The target is a HIRAN domain-containing protein from Lutibacter. Our site is a patch of loops flanked by a helix and strands, mixing charged side chains with exposed hydrophobic ones.

Here is the target sequence: MSGRIKFEDRVFYISVRGIRFENSDGSSRTEYLLKLKPNDKLELVKEPDNIFDKHAVKIVYEKNLQIGYVPKELSSIISEYLESGLRYEIKHLNISRAEIGYRLSCEFNLKFSKEI

And here is our starting binder, an antibody Fv: VH: DVQLQESGPSLVKPSQTLSLTCSVTGDSITSRAWSWIRKFPGNRLEYMGYVSKDGSTYYNPSLKSRISITRDTSKNQYYLDLNSVTTEDTATYYCANGILDYWGQGTLVTVSA VL: DIVLTQSPATLSVTPGNSVSLSCRASQSVDLFLHWYQQKSHESPRLLIKYASMSESGIPSRFRGRGRGTRFRLSINSVETEDFGMYFCQQGLDDNLTFGGGTKLEIK

Folding the sequences together gives this model.
């Protein structure tokens, strides 16, 4: 039984979460973000087996170099958009140092649309 | 091109308030976070706290009841007030930005009767 | 508080020789470990950020390594201007802490 899903073109503002923590394989998200090159493209990968958020969405480049997560408050809706058939683009990628202690911040616009 | 300069008294009596000014040139005081750090005799450094871009503050828990960090955007300055000082507060006081890559020259403050 | 323990407290070296300074954190700070040099009557100077990244203008003889709880600063072929204090600093959260320092002095 198919329900009718109403997904319109939409832009989300994403502040990457969890950059300062290690990945489950022991790799450093900060290290991956420091190594990110201008030509690298960020991708969104669902993580349904995440024990803290069943809707968790990882942010990676080169298929598996994780730099963090989509914010938990947005993970459910973004997970739905990833399943919607809409395509997405990542725009206005900004990597900066936080105000204190050299923590990295990473922000971007996530645009879903039928015609990318 | 960002420069920081501490100013204030070099001698403060016990129980009084230590008040210092950091003058910032080369950047707007509202463009980043600004910190206070001190170095005790014997070379121990202690992070005291910061004021962020939006004016919110963080204070080291060991100082929380005695410390205040404020700013004046029209003068491009930020301030340290440390209340109820004792001789254990004798130190060289530094201002710095939030990520600690720009430091002032430091000012020695002696707390003595 | 995250405690940073530096060793040795004092390191005597003849110019031209190489040294390695240690910093241990009481809990993981990932790559948020930074190294500062402070010479007499000067302000601290940032040398290395994120454990291994040299700050602009720092001579290549200074090298950092480590992640998590164990970090080292190496100085290859120590020069006379290198003598002074060296501090590690962690920036994992808002409560930044410094190590107790290593004094590098002429042997």
């Amino acid at each position: 039984m198919s329900g009718r899903i109403k997904f319109e073109d939409r832009v989300f503002y994403i502040s990457v979460r969890g950059i300062r923590f290690e990945n489950s394989d022991g790799s450093s998200r900060t290290e991956y973000l420091l190594k990110l090159k201008p030509n690298d493209k960020l991708e969104l990968v669902k993580e349904p087996d995440n024990i803290f958020d069943k809707h968790a969405v990882k942010i990676v480049y080169e298929k598996n170099l994780q730099i963090g997560y989509v914010p938990k408050e947005l993970s459910s809706i973004i997970s739905e958009y990833l399943e919607s058939g809409l395509r997405y683009e990542i725009k206005h990628l900004n990597i900066s140092r936080a105000e204190i202690g050299y923590r990295l911040s990473c922000e971007f616009n996530l645009k879903f649309s039928k015609e990318i | 091109d960002v420069q920081l300069q501490e100013s204030g008294p070099s001698l403060v009596k016990p129980s009084q308030t230590l008040s210092l000014t950091c003058s910032v040139t080369g950047d707007s005081i509202t463009s980043r976070a600004w910190s206070w750090i001190r170095k005790f005799p014997g070379n121990r450094l202690e992070y005291m706290g910061y004021v962020s871009k939006d004016g919110s503050t963080y204070y080291n828990p060991s100082l929380k009841s005695r410390i205040s960090i404020t700013r004046d955007t029209s003068k491009n300055q930020y301030y340290l007030d440390l209340n109820s000082v004792t001789t254990e507060d004798t130190a060289t006081y530094y201002c710095a930005n939030g990520i600690l890559d720009y430091w002032g020259q430091g000012t020695l403050v002696t707390v003595s009767a | 508080d995250i405690v940073l323990t530096q060793s040795p407290a004092t390191l005597s070296v003849t110019p031209g020789n190489s040294v390695s300074l240690s910093c241990r954190a009481s809990q993981s700070v990932d790559l948020f470990l930074h190294w500062y040099q402070q010479k007499s009557h000067e302000s601290p100077r940032l040398l290395i950020k994120y454990a291994s990244m040299s700050e602009s203008g720092i001579p290549s003889r200074f090298r950092g390594r480590g992640r998590g709880t164990r970090f080292r600063l190496s100085i290859n072929s120590v020069e006379t201007e290198d003598f002074g204090m060296y501090f590690c600093q962690q920036g994992l959260d808002d409560n930044l802490t410094f190590g107790g320092g290593t004094k590098l002095e002429i042997k």

Numbering runs sequentially along each chain, without an antibody numbering scheme. The structures and effects we discuss are computed predictions, plausible but untested. Each trial is compared with the best design so far, which we call the reference.

## Trial 1: Light-chain 32

We begin with light-chain Phe32Tyr in CDR-L1, which scores level with the reference. Either ring lies against target Arg20, Thr30, Tyr102 and Arg103. The added hydroxyl hydrogen-bonds to target Thr30 without evident benefit, so we keep the starting design.

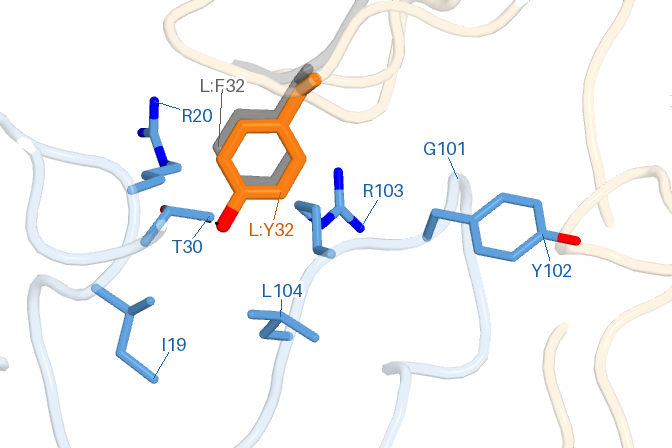
Light-chain Phe32Tyr, old side chain gray and new orange, with target residues including Arg20, Thr30 and Tyr102 in blue. Only one of the repeated predictions is pictured each time, with dashes for its possible hydrogen bonds; the text follows the consensus of the predictions, so the two can differ.

## Trial 2: Heavy-chain 99, light-chain 92

Heavy-chain Ile99Gln + light-chain Leu92Ser is expected to reduce affinity. In CDR-H3, glutamine gains hydrogen bonds to the target backbone but loses target Ile100. In CDR-L3, serine trades packing against target Arg20 for a backbone hydrogen bond. Lost nonpolar contact may outweigh the new bonds, though we cannot separate the swaps.

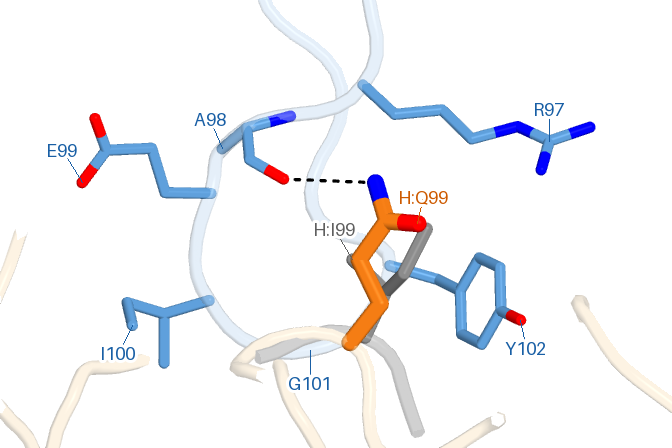
Heavy-chain Ile99Gln beside target Arg97 through Tyr102.

## Trial 3: Heavy-chain 33, light-chain 92

Heavy-chain Ala33Ser + light-chain Leu92Ser scores far below the reference. Originally, the CDR-H1 alanine touches target Glu99 and Ile100, and the leucine touches target Arg20. This variant cannot be placed reliably on the target, so we have no new contacts to explain the drop.

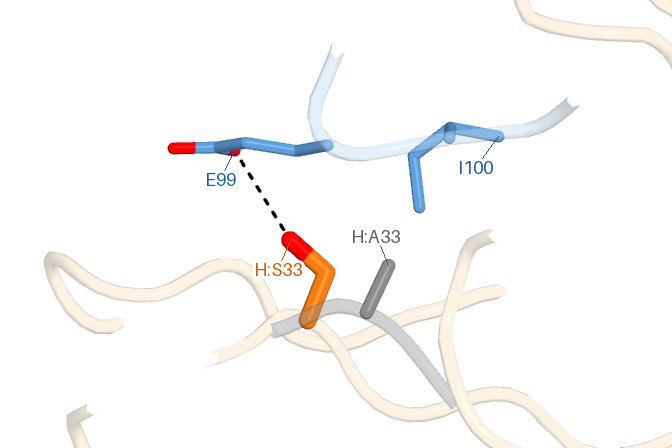
Heavy-chain Ala33Ser with target Glu99 and Ile100.

## Trial 4: Light-chain 34

Light-chain His34Leu, in CDR-L1, is expected to enhance affinity. Both side chains meet target Tyr102, but nonpolar leucine may suit that ring better. Nearby, light-chain Gly91 gains a backbone hydrogen bond with the same tyrosine, while light-chain Leu46 loses touch with it. This becomes our reference.

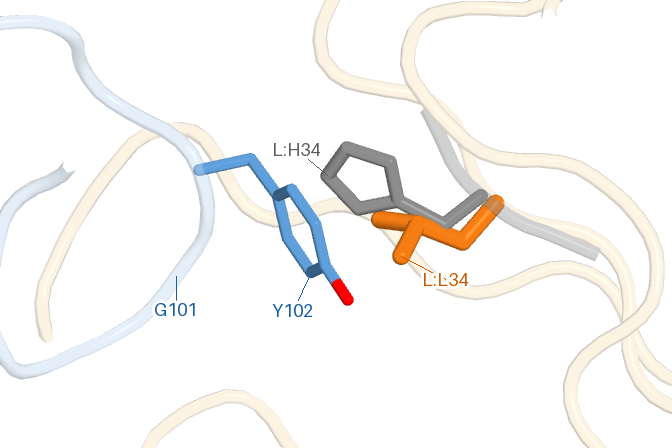
Light-chain His34Leu with target Gly101 and Tyr102.

## Trial 5: Light-chain 32 and 92

With light-chain Phe32Tyr + Leu92Tyr, the design scores above the reference. Light-chain Tyr32 and Asp30 gain hydrogen bonds to target Thr30. Position 92 still rests against target Arg20, and its backbone hydrogen bond moves there from target Arg103. Phe32Tyr alone is neutral in the starting design, but the background has changed, so credit stays with the pair. We carry both forward.

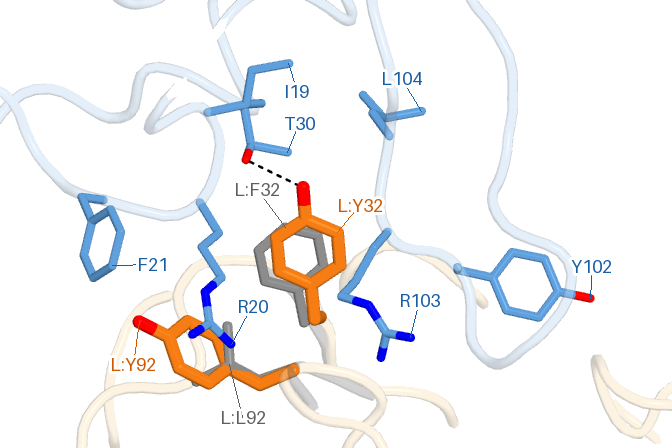
Light-chain Phe32Tyr + Leu92Tyr near target Arg20, Thr30 and Arg103.

## Trial 6: Light-chain 50

Turning to CDR-L2, light-chain Tyr50His is expected to reduce affinity. Histidine preserves contact with target Leu34 and Tyr102, including the hydrogen bond to the latter's backbone, but no longer reaches target Leu104. The smaller, more polar ring probably covers this hydrophobic patch less well.

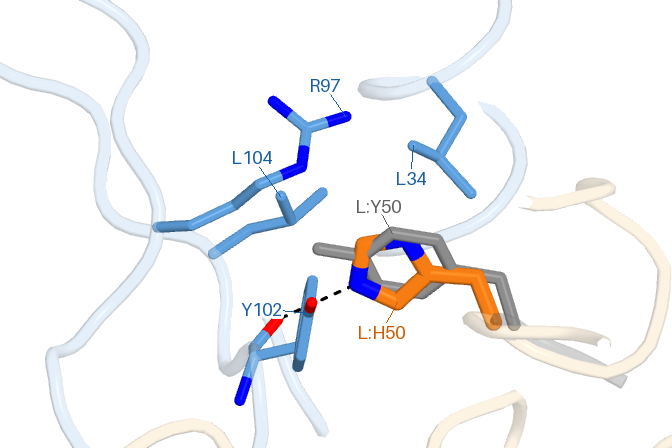
Light-chain Tyr50His with target Leu34, Tyr102 and Leu104.

## Trial 7: Heavy-chain 52

Heavy-chain Ser52Tyr, in CDR-H2, leaves predicted affinity essentially unchanged. Serine only grazes target Glu99, whereas tyrosine lies against it. A ring beside this charged side chain apparently adds little, and the reference stands.

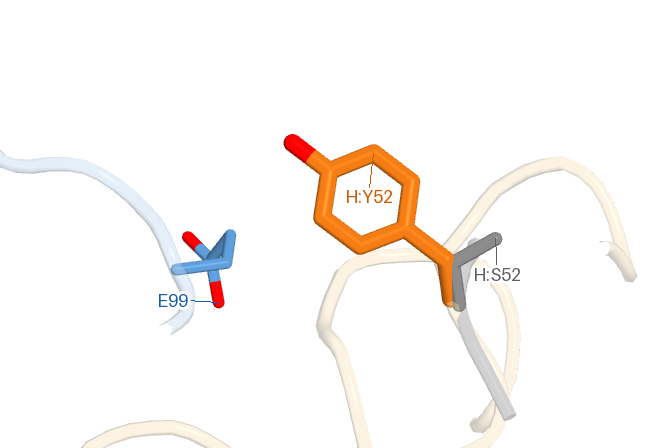
Heavy-chain Ser52Tyr beside target Glu99.

## Trial 8: Light-chain 92 and 94

Light-chain Tyr92Ser + Asp94Glu is expected to reduce affinity sharply. Serine gives up the ring's packing against target Arg20. Glutamate keeps aspartate's charge yet loses the salt bridge to target Arg103, perhaps because it is longer. Either loss in CDR-L3 could matter.

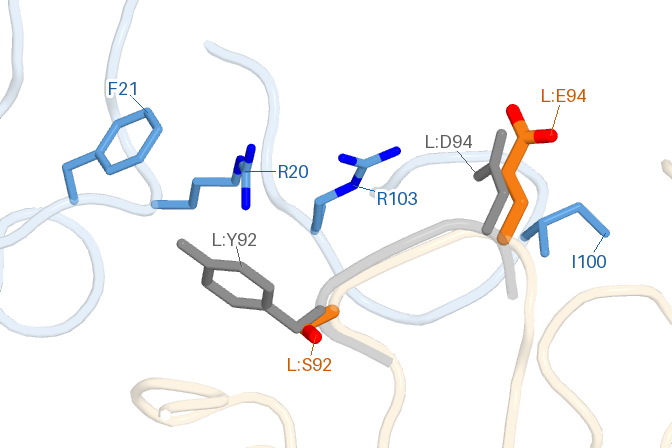
Light-chain Tyr92Ser + Asp94Glu with target Arg20, Ile100 and Arg103.

## Trial 9: Heavy-chain 99, light-chain 91

Next, heavy-chain Ile99Leu + light-chain Gly91Glu scores below the reference. Leucine lets go of target Arg97 and Glu99 and sits against target Gly101 and Tyr102. Glutamate contacts that same pair, where the CDR-L3 glycine hardly touched the target. Burying its charge may be costly despite new hydrogen bonds, though neither swap is tested alone.

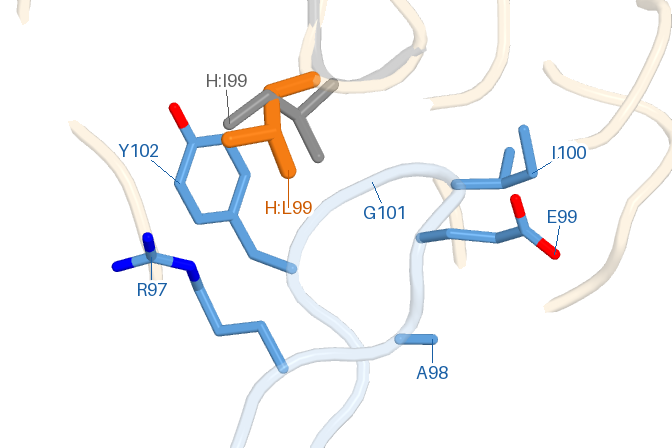
Heavy-chain Ile99Leu alongside target Arg97 through Tyr102.

## Trial 10: Light-chain 50 and 92

Light-chain Tyr50Phe + Tyr92Phe scores about even with the reference, which we retain. Phe50 loses the hydrogen bond to the backbone of target Tyr102 but keeps the packing and adds target Arg97. Phe92 holds target Arg20 and adds target Phe21. The rings seem to matter more than their hydroxyls, although opposing effects could cancel.

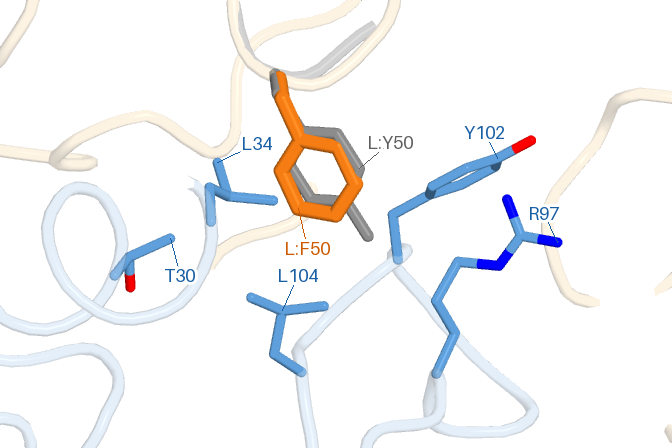
Light-chain Tyr50Phe with target Leu34, Arg97, Tyr102 and Leu104.

## Trial 11: Light-chain 50

For light-chain Tyr50Asp, we expect reduced affinity. Aspartate forms a salt bridge with target Arg97 but abandons target Leu34, Tyr102 and Leu104. Together with histidine and phenylalanine, this suggests that the position needs a broad hydrophobic face.

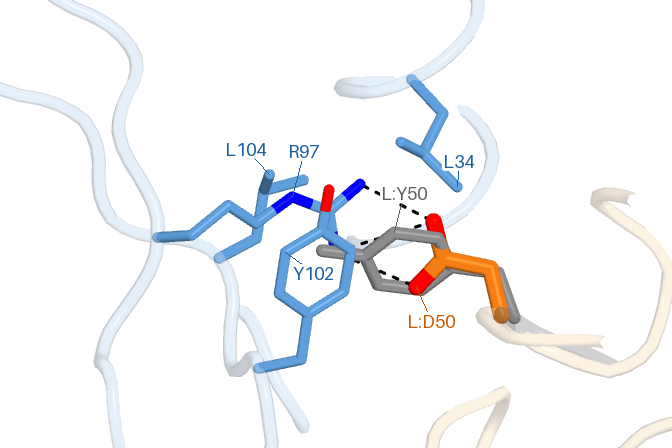
Light-chain Tyr50Asp near target Leu34, Arg97, Tyr102 and Leu104.

## Trial 12: Heavy-chain 101, light-chain 31

Heavy-chain Asp101Arg + light-chain Leu31Phe scores far below the reference. The CDR-H3 position only brushes target Tyr102 with either charge. In CDR-L1, phenylalanine keeps target Glu31 but shifts from target Thr30 to Ser28. These modest changes do not explain so large a drop.

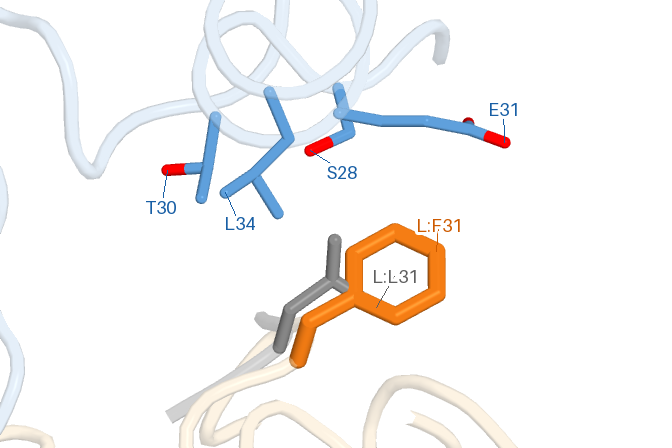
Light-chain Leu31Phe with target Ser28, Thr30 and Glu31.

## Trial 13: Light-chain 32

Light-chain Tyr32Arg is expected to reduce affinity greatly. Arginine still hydrogen-bonds to target Thr30 but stops packing against it, and light-chain Tyr92 loses its bond to target Arg20. A positive charge now sits against target Arg20 and Arg103, so repulsion is plausible where both neutral rings are tolerated.

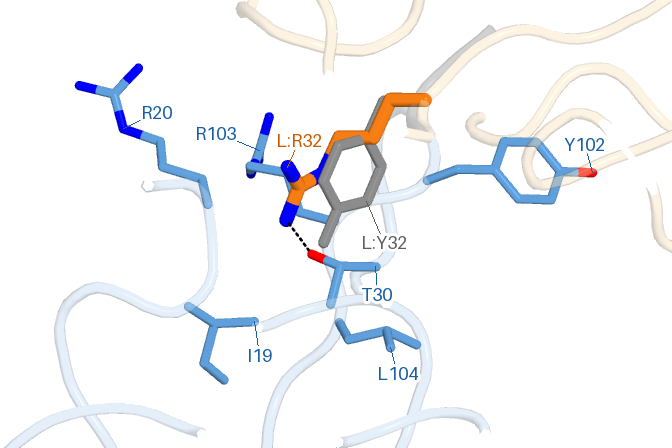
Light-chain Tyr32Arg among target Arg20, Thr30, Tyr102 and Arg103.

## Trial 14: Light-chain 30

Staying in CDR-L1, light-chain Asp30His scores below the reference. Histidine replaces a like-charge approach to target Glu22 with a hydrogen bond. However, aspartate's bonds to target Ser28 and Thr30 disappear, as does the salt bridge from light-chain framework Arg67 to target Glu22. That network may be worth more than the relief.

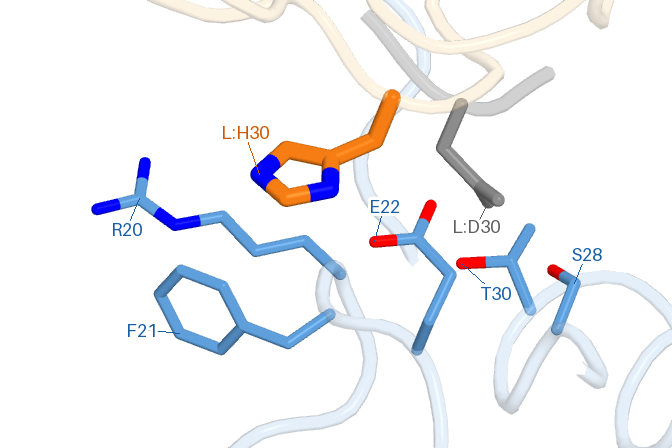
Light-chain Asp30His with target Glu22, Ser28 and Thr30.

## Trial 15: Heavy-chain 99

Heavy-chain Ile99Arg is expected to enhance affinity. Arginine preserves isoleucine's packing against target Arg97, Glu99 and Tyr102. Its side chain also hydrogen-bonds to the backbone of target Arg97, while its own backbone bonds to the other two. Its length probably lets it add polar bonds without surrendering packing, some of which both the glutamine and leucine variants lose. We keep it.

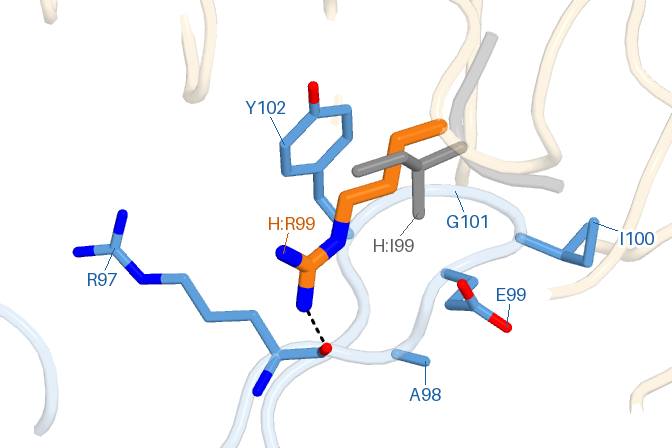
Heavy-chain Ile99Arg beside target Arg97 through Tyr102.

## What this target wants

Our best design carries heavy-chain Ile99Arg with light-chain Phe32Tyr + His34Leu + Leu92Tyr. It scores far above the start, and its interface is predicted with confidence.

Here is its sequence: VH: DVQLQESGPSLVKPSQTLSLTCSVTGDSITSRAWSWIRKFPGNRLEYMGYVSKDGSTYYNPSLKSRISITRDTSKNQYYLDLNSVTTEDTATYYCANGRLDYWGQGTLVTVSA VL: DIVLTQSPATLSVTPGNSVSLSCRASQSVDLYLLWYQQKSHESPRLLIKYASMSESGIPSRFRGRGRGTRFRLSINSVETEDFGMYFCQQGYDDNLTFGGGTKLEIK

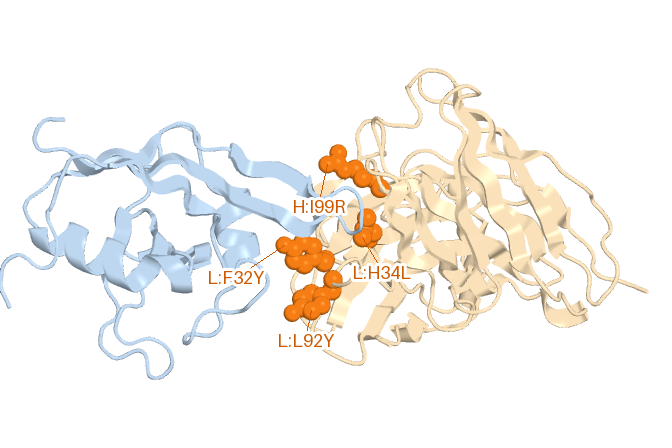
The final complex, target pale blue and binder pale orange, with side chains changed from the start as orange spheres.

The predictions favor surrounding target Tyr102 with nonpolar surface: leucine at light-chain 34 and large aromatic rings at light-chain 32 and 50. They also favor a ring at light-chain 92 against target Arg20, and arginine at heavy-chain 99 reaching the target backbone. Around this core, they support keeping light-chain Asp30 for target Ser28 and Thr30, and probably light-chain Asp94 for target Arg103.

They disfavor positive charge at light-chain 32, smaller polar residues at light-chain 50, and every tested combination with serine at light-chain 92. In these models, a new hydrogen bond or salt bridge seldom pays for lost packing.